# Mutations in a minibinder directed at a histidine kinase

The target was a histidine kinase.

Target sequence: MKIKIKTVSHEVEESADLYIHEKDEAVDRLVEYLEQDLFRTVTLLCQREEKICRVPSPEIYLIETVNEKQVVHTKEETYETNRRLYELERLLPSNFIRISKSVIMNIDKVRTYTPMLNGLMKVSMINSQVTYISRKYLKEVKDRILEVRHYE

Starting binder sequence: MSKKKLGQAVVKMFVEGLSVEEAAEEVGLSESQVQTAEEVFLENTEQVARVEGISYEEAYEDIKRDLKEKGPAEFGRLMYQAYVDFLARQ

A model of the two together, with the target as the first chain:
Amino acid sequence: MKIKIKTVSHEVEESADLYIHEKDEAVDRLVEYLEQDLFRTVTLLCQREEKICRVPSPEIYLIETVNEKQVVHTKEETYETNRRLYELERLLPSNFIRISKSVIMNIDKVRTYTPMLNGLMKVSMINSQVTYISRKYLKEVKDRILEVRHYE
Amino acid sequence: MSKKKLGQAVVKMFVEGLSVEEAAEEVGLSESQVQTAEEVFLENTEQVARVEGISYEEAYEDIKRDLKEKGPAEFGRLMYQAYVDFLARQ
């Protein structure tokens, strides 16, 4: 299949036109994959209690450095990874943004943003986890919030 | 608790140098409320230092400048949720 890619501005909804000989199960899986944005999903190999675990990026809320280890927070569980934050920032989909020296956040899992003292922003996640956006990162995060639509 | 009075108490203590007792009298709050405001201010200073990766002394000077720039009403509004959360933990 020939593929051509053209970038569009953020005001334009992303789309795809498929020109196929016939519609079958393989095409139906491809259409579902595109409609659900599955091509934007990354799966991390993490560790929990001596087990190697596969953690899909849609399940991730926060990643933070704690005692020189990268802790991956999901809705109810935590995992560890040997990937450093700068590596994770490059690997993860665009809905993950660095919000401080020690934290990467999934924008799609945020419930509220609350302005705090000295330009900090308190973030409450939909599972009630709390984190903070540092002043240095706040402009970039605000720009991303204005551009990103939540599917809920 | 008035959000403006919370900010006024912090101005009295950290900009004007008044004691907890003096600030309480001038603002019309209890000494317990002003003591809590002081603790919340210092706790937020530690939070700023942690999040920004700077010294406590740097964060303290940054927050005092922010307080002077925003004034008591806006600063009190920004600090209010932290004050309420602090009380809930006691």

All structures and binding effects reported here came from computational prediction, not from measurement.

## Helices 3 and 4 around the target's Asn118 and Leu120

With V51Y and D66T swapped in, the first candidate ended up a weaker predicted binder than the start. The binder's Val51 had rested against the target's Leu120, Tyr132 and Ser134, and its Asp66 had hydrogen-bonded to the backbone of target Asn118. The candidate could not be placed reliably, so crowding by tyrosine and loss of that bond were only possible explanations. The start remained the working design.

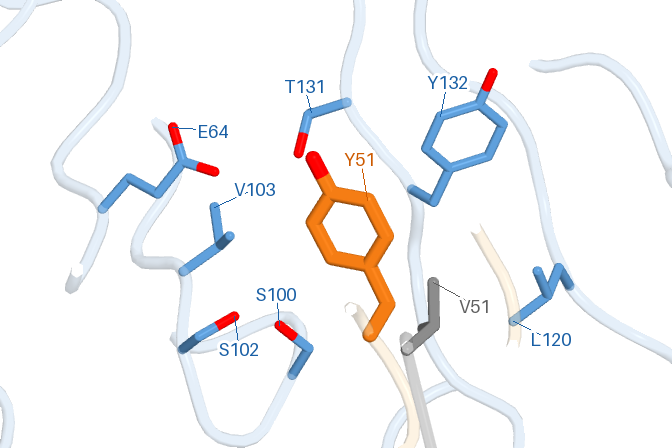
V51Y, with the old side chain in gray, the new one in orange and target residues, including Ser100, Leu120 and Tyr132, in blue. Only one of the repeated predictions is pictured each time, with dashes for its possible hydrogen bonds; the text counts only contacts that most of the models share.

For the I63M and L67A candidate, predicted binding improved. On binder helix 4, Ile63 had touched only the target's Asn118, whereas the longer, more flexible methionine also reached its Leu117. Position 67 made no consistent target contact before or after. Elsewhere, binder Gln47 gained a hydrogen bond to target Tyr132, and binder Leu78 met target Leu117. Better burial of that leucine plausibly helped, although neither mutation was tested alone. Both entered the working design.

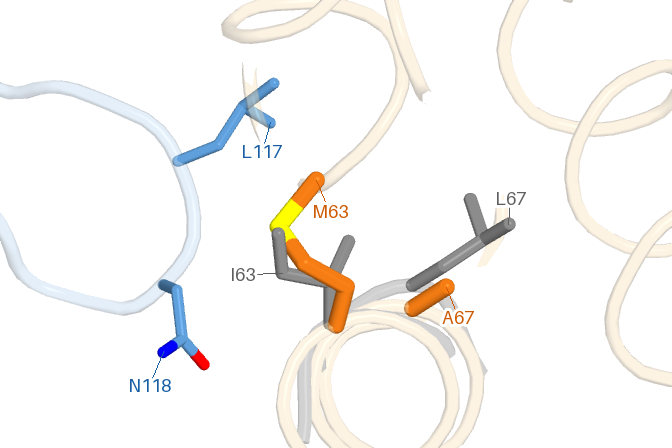
I63M and L67A, shown with the target's Leu117 and Asn118.

Together, V51L, M63N and A82Y seemed to hurt modelled binding severely and were not kept. No dependable complex emerged. The mutations reshaped the binder side chain facing target Leu120 and Tyr132, replaced the methionine beside target Leu117 with a shorter polar residue, and put a large ring where binder Ala82 had only grazed that leucine. Any of these could have contributed.

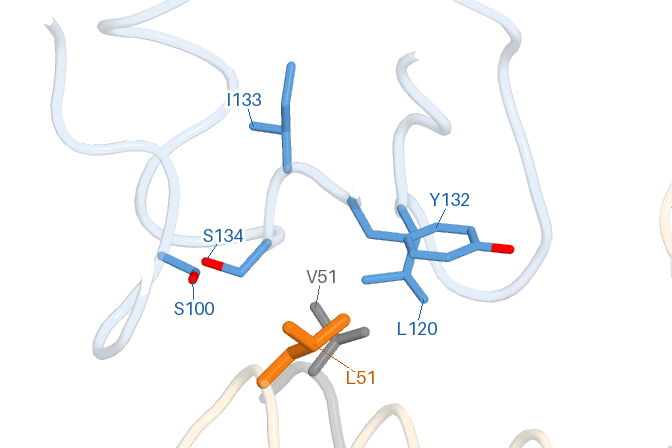
V51L among target residues including Leu120, Tyr132 and Ser134.

Incorporating V48T and F75V reduced predicted affinity. The hydroxyl-bearing Thr48 of the binder hydrogen-bonded to target Asn118 but gave up valine's contact with target Leu120. On helix 5, the smaller Val75 still touched target Leu117, which binder Phe41 now met in place of Asn44. Binder Glu52 gained a salt bridge to target Arg135 and lost its hydrogen bond to Ser134. These mixed changes singled out neither mutation, and both were set aside.

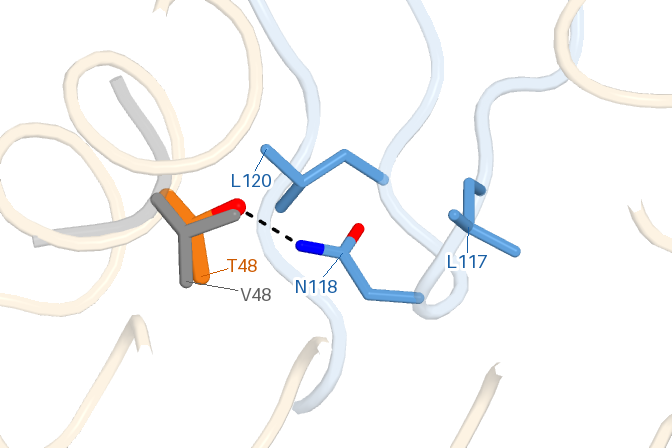
V48T beside the target's Leu117, Asn118 and Leu120.

When E52K, D66L and L78K were engineered in, the binder became a far looser predicted partner, and the working design was retained. Its Glu52 had hydrogen-bonded to target Ser134 and the Arg135 backbone, its Asp66 to the target's Asn118 backbone, and its Leu78 had lain along target Pro115, Met116 and Leu117. The new arrangement was too uncertain to interpret. Positive charge near an arginine, lost hydrogen bonds and a charge on a nonpolar patch were all plausible liabilities.

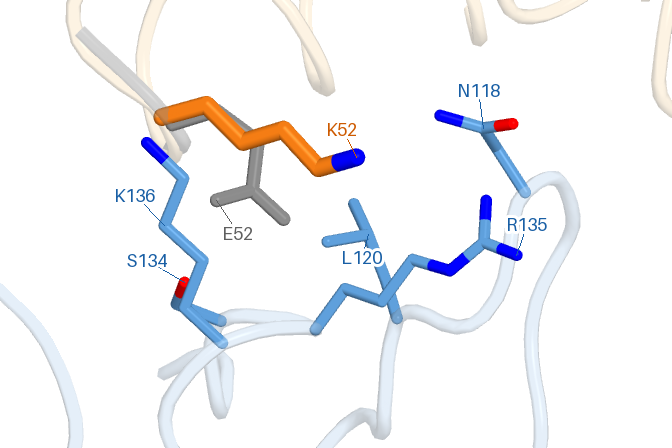
E52K laid onto the earlier design's pose, with target residues including Ser134, Arg135 and Lys136.

In the case of Q47F, V48S and M63V, computed binding suffered, and none was carried forward. Binder Phe47 spread across the target's Met116, Leu120 and Tyr132 but lacked glutamine's hydrogen bond. The smaller Ser48 and Val63 of the binder kept contact with target Asn118 while losing Leu120 and Leu117, respectively. Binder Asp66 also lost its backbone hydrogen bond to the target. These losses may have outweighed any benefit from the ring.

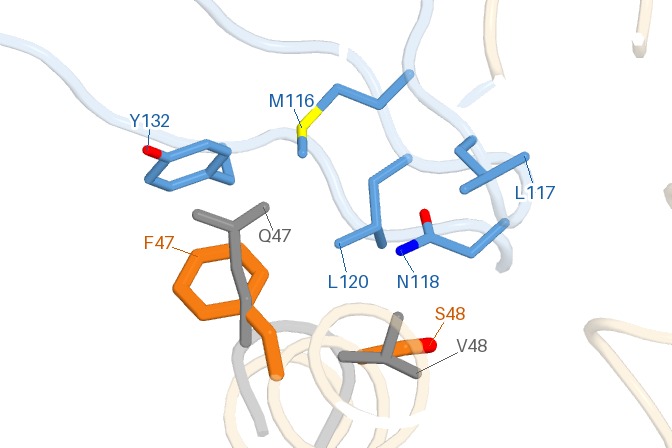
Q47F and V48S with target residues including Met116, Asn118, Leu120 and Tyr132.

## Helices 3 and 5 along the target's strands

Swapping in Q81V left predicted binding about the same as that of the working design. On binder helix 5, Gln81 had only brushed the target's Thr114 and Pro115, and valine stayed similarly marginal while also skimming Met116. Contacts elsewhere shifted in both directions. The position appeared too peripheral for this exchange to matter, and Gln81 was kept.

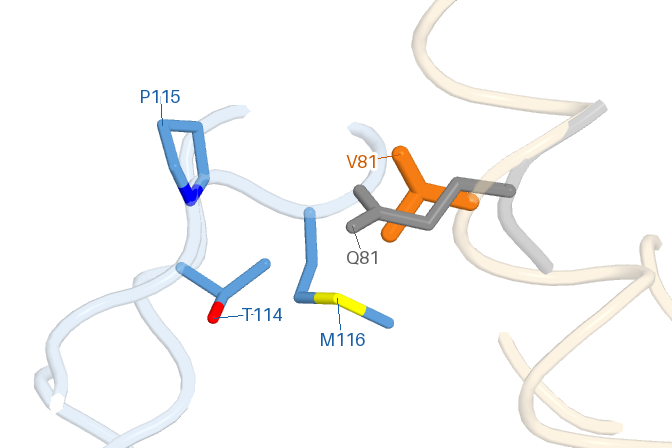
Q81V near the target's Thr114, Pro115 and Met116.

For the L78V and Q81R candidate, modelled binding deteriorated. Binder Arg81 reached target Thr114 and Pro115 and hydrogen-bonded to the proline's backbone, while binder Asp85 formed a salt bridge with target Lys122. However, the shorter Val78 of the binder no longer touched that proline, and its Asp66 lost the hydrogen bond to target Asn118. The added contacts apparently did not compensate, and the pair was dropped.

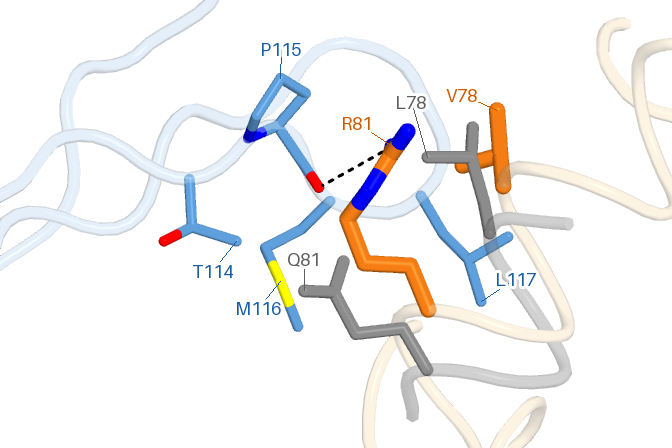
L78V and Q81R alongside the target's Thr114 to Leu117.

On its own, Q47I seemed to help predicted binding. On binder helix 3, Gln47 had touched and hydrogen-bonded to target Tyr132. Isoleucine gave up the bond but stayed against the tyrosine and added target Met116, suggesting that nonpolar contact suited this patch better. Salt bridges also appeared from binder Glu52 to target Arg135 and from binder Asp85 to target Lys122. Q47I joined I63M and L67A in the working design.

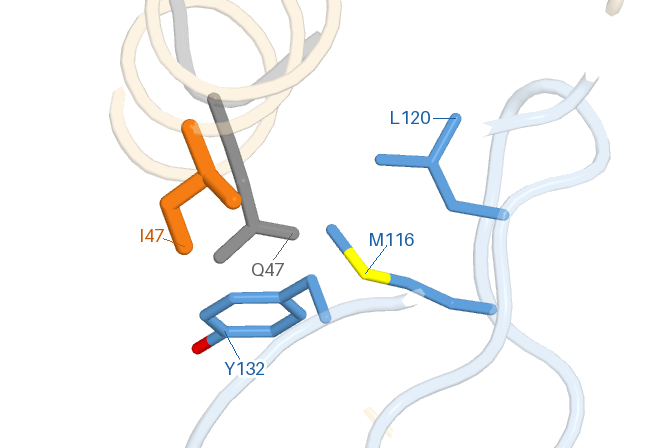
Q47I with the target's Met116, Leu120 and Tyr132.

Incorporating F75M and L78Y sharply reduced expected affinity, and neither was kept. Binder Met75 touched target Leu117 as phenylalanine had, while binder Tyr78 preserved leucine's contacts with target Pro115 and Leu117 and added Met116. The contacts did not explain so large a loss.

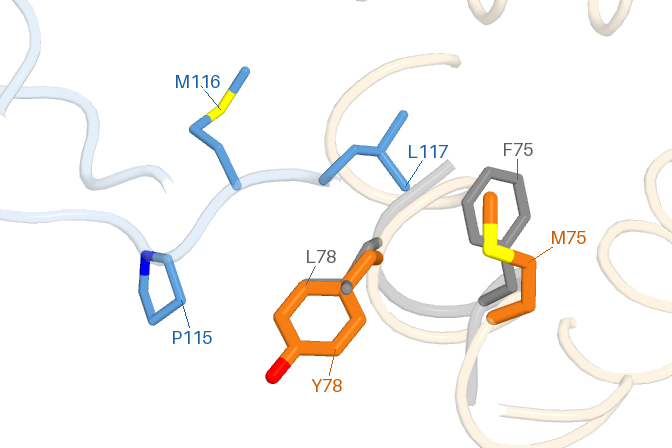
F75M and L78Y with the target's Pro115, Met116 and Leu117.

With V51I engineered in, the binder was predicted to be a looser partner. Isoleucine met the same target residues as valine, namely Leu120, Tyr132 and Ser134, so its extra carbon reached nothing new. A site with little spare room would fit this result and those of the earlier candidates carrying tyrosine or leucine here. The binder kept Val51.

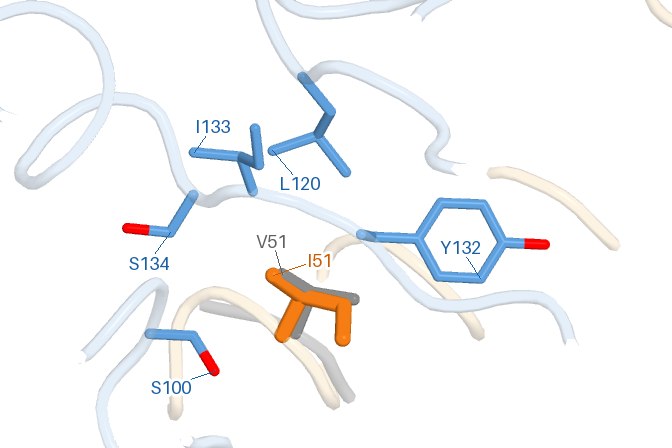
V51I among the target's Ser100, Leu120, Tyr132, Ile133 and Ser134.

## The target's Leu117–Asn118 loop and Arg135

As for D66A, predicted binding suffered greatly. Binder Asp66 had leaned against target Asn118 and hydrogen-bonded to its backbone, whereas alanine made no lasting target contact. Binder Ile47 also lost target Met116, and binder Leu78 lost target Pro115. In this background the aspartate seemed to help seat the wider interface, and it was retained.

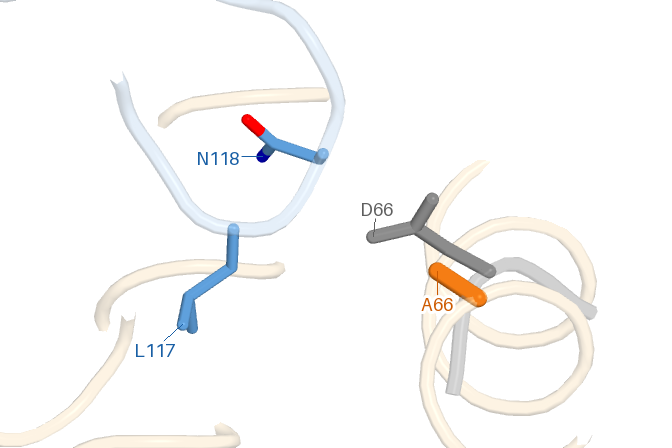
D66A near the target's Leu117 and Asn118.

Swapping in E52M, E57K and D62E produced a much weaker predicted binder, which was set aside. Binder Met52 still touched target Leu120 and Ser134 but lacked glutamate's hydrogen bonds and its salt bridge to target Arg135. Binder Glu62 preserved aspartate's salt bridge to that arginine, and position 57 remained without stable target contact. The binder's Met63 and Asp66 also lost packing against target Asn118. Removal of the Glu52 carboxylate was a likely contributor, but no candidate isolated it.

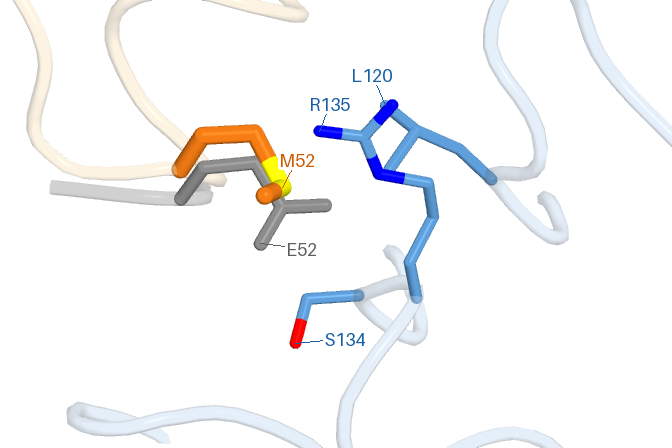
E52M with the target's Leu120, Ser134 and Arg135.

For the V48T, D66A and F75A candidate, computed binding improved, and all three mutations entered the working design. Binder Thr48 exchanged valine's packing against target Asn118 and Leu120 for a hydrogen bond to Asn118, and binder Asp62 gained one to the same residue. Binder Ala66 lacked aspartate's hydrogen bond but now sat against target Leu117 and Asn118. Although binder Ala75 scarcely reached that leucine, the binder's Phe41 and Lys70 came into contact with it as Asn44 withdrew. Binder Ile47 lost target Met116.

D66A had been very costly alone, and V48T had fared poorly alongside F75V. One interpretation was that small side chains at both 66 and 75 let the target loop settle differently, with other polar groups taking over the bonding to it. The gain could be assigned only to the combination.

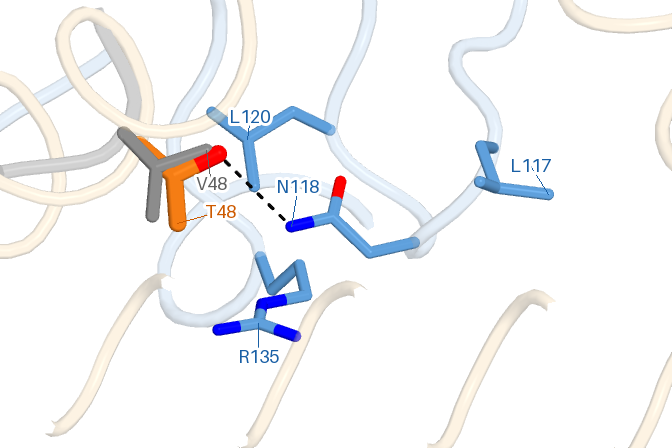
V48T with the target's Leu117, Asn118, Leu120 and Arg135.

## Flanking and outlying binder positions

Taken alone, L78Y seemed roughly neutral for predicted binding and was not adopted. As before, the binder's tyrosine kept contact with target Pro115 and Leu117 and added Met116. The earlier large loss with F75M and L78Y may therefore have reflected the methionine or the pairing, although the working design had since changed.

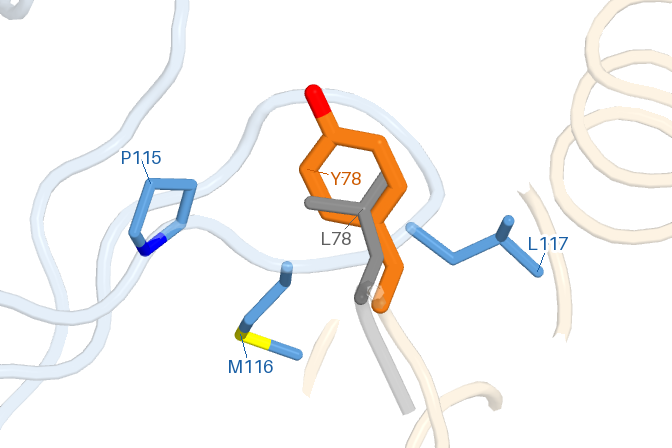
L78Y beside the target's Pro115, Met116 and Leu117.

Incorporating D62T lowered predicted affinity. On binder helix 4, Asp62 had linked a hydrogen bond to target Asn118 with a salt bridge to target Arg135, and uncharged threonine made only glancing contact with either. Binder Glu52 also lost its hydrogen bond to target Ser134, and binder Ala66 parted from target Asn118. The carboxylate probably helped organize this polar cluster, and it was kept.

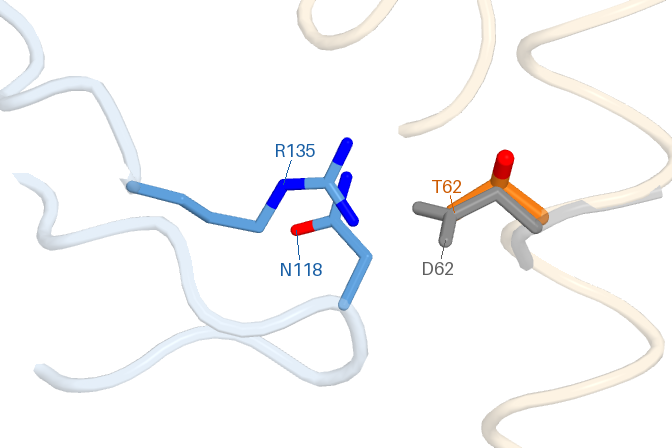
D62T with the target's Asn118 and Arg135.

With S32E engineered in, the binder remained an essentially unchanged partner in the predictions. Neither serine nor glutamate at this helix 3 position made sustained contact with the target, which probably explained why the added charge mattered little. The mutation was not carried forward.

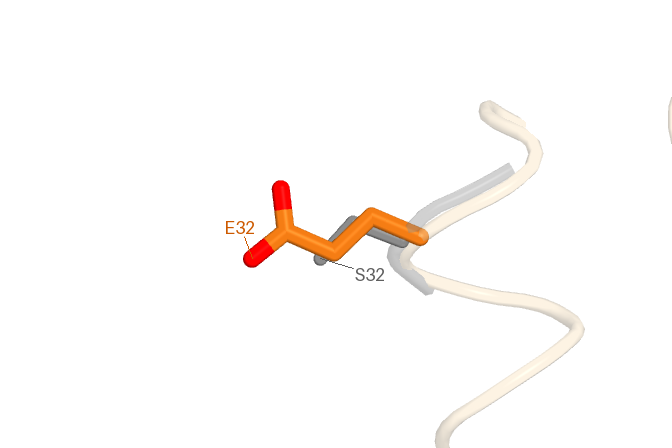
S32E, with no target residue close enough to be drawn.

## The complete interface

The best design overall carried Q47I, V48T, I63M, D66A, L67A and F75A. Its predicted binding was far better than that of the start, and its interface was modelled with confidence.

Final binder sequence: MSKKKLGQAVVKMFVEGLSVEEAAEEVGLSESQVQTAEEVFLENTEITARVEGISYEEAYEDMKRAAKEKGPAEAGRLMYQAYVDFLARQ

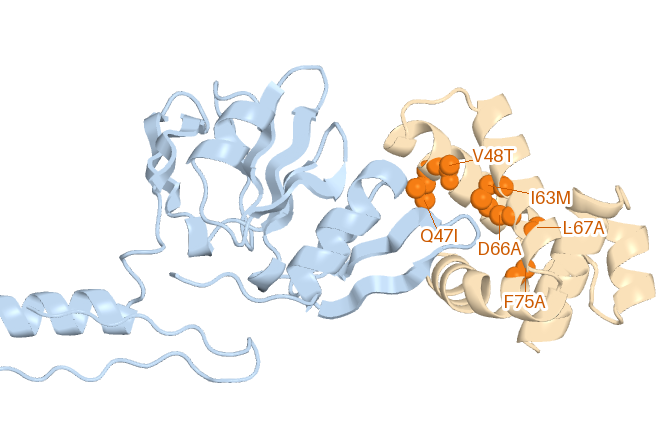
The whole final complex, with the target in pale blue, the binder in pale orange and side chains that differ from the start as orange spheres.

The predictions favored nonpolar side chains of moderate size against the target's strands: binder Ile47 on target Tyr132, binder Val51 on target Leu120 and Tyr132, and binder Leu78 on target Pro115. Tyrosine was tolerated at position 78 in the final background. The target's loop residue Leu117 was surrounded by the binder's Phe41, Met63, Ala66, Lys70, Leu78 and Met79.

They also favored matched polar partners. Binder Thr48 and Asp62 hydrogen-bonded to target Asn118, and the acidic side chains at binder positions 52 and 62 paired with target Arg135, the former also bonding to target Ser134. Binder Asp85 paired with target Lys122, although it was never varied.

The predictions argued against enlarging binder Val51 or removing the charge at position 62 and, from combined mutations only, against replacing the acid at 52, shortening the methionine at 63, or placing valine or lysine at 78. Alanine at binder position 66 was favored together with Thr48 and Ala75, but was a change to avoid on its own.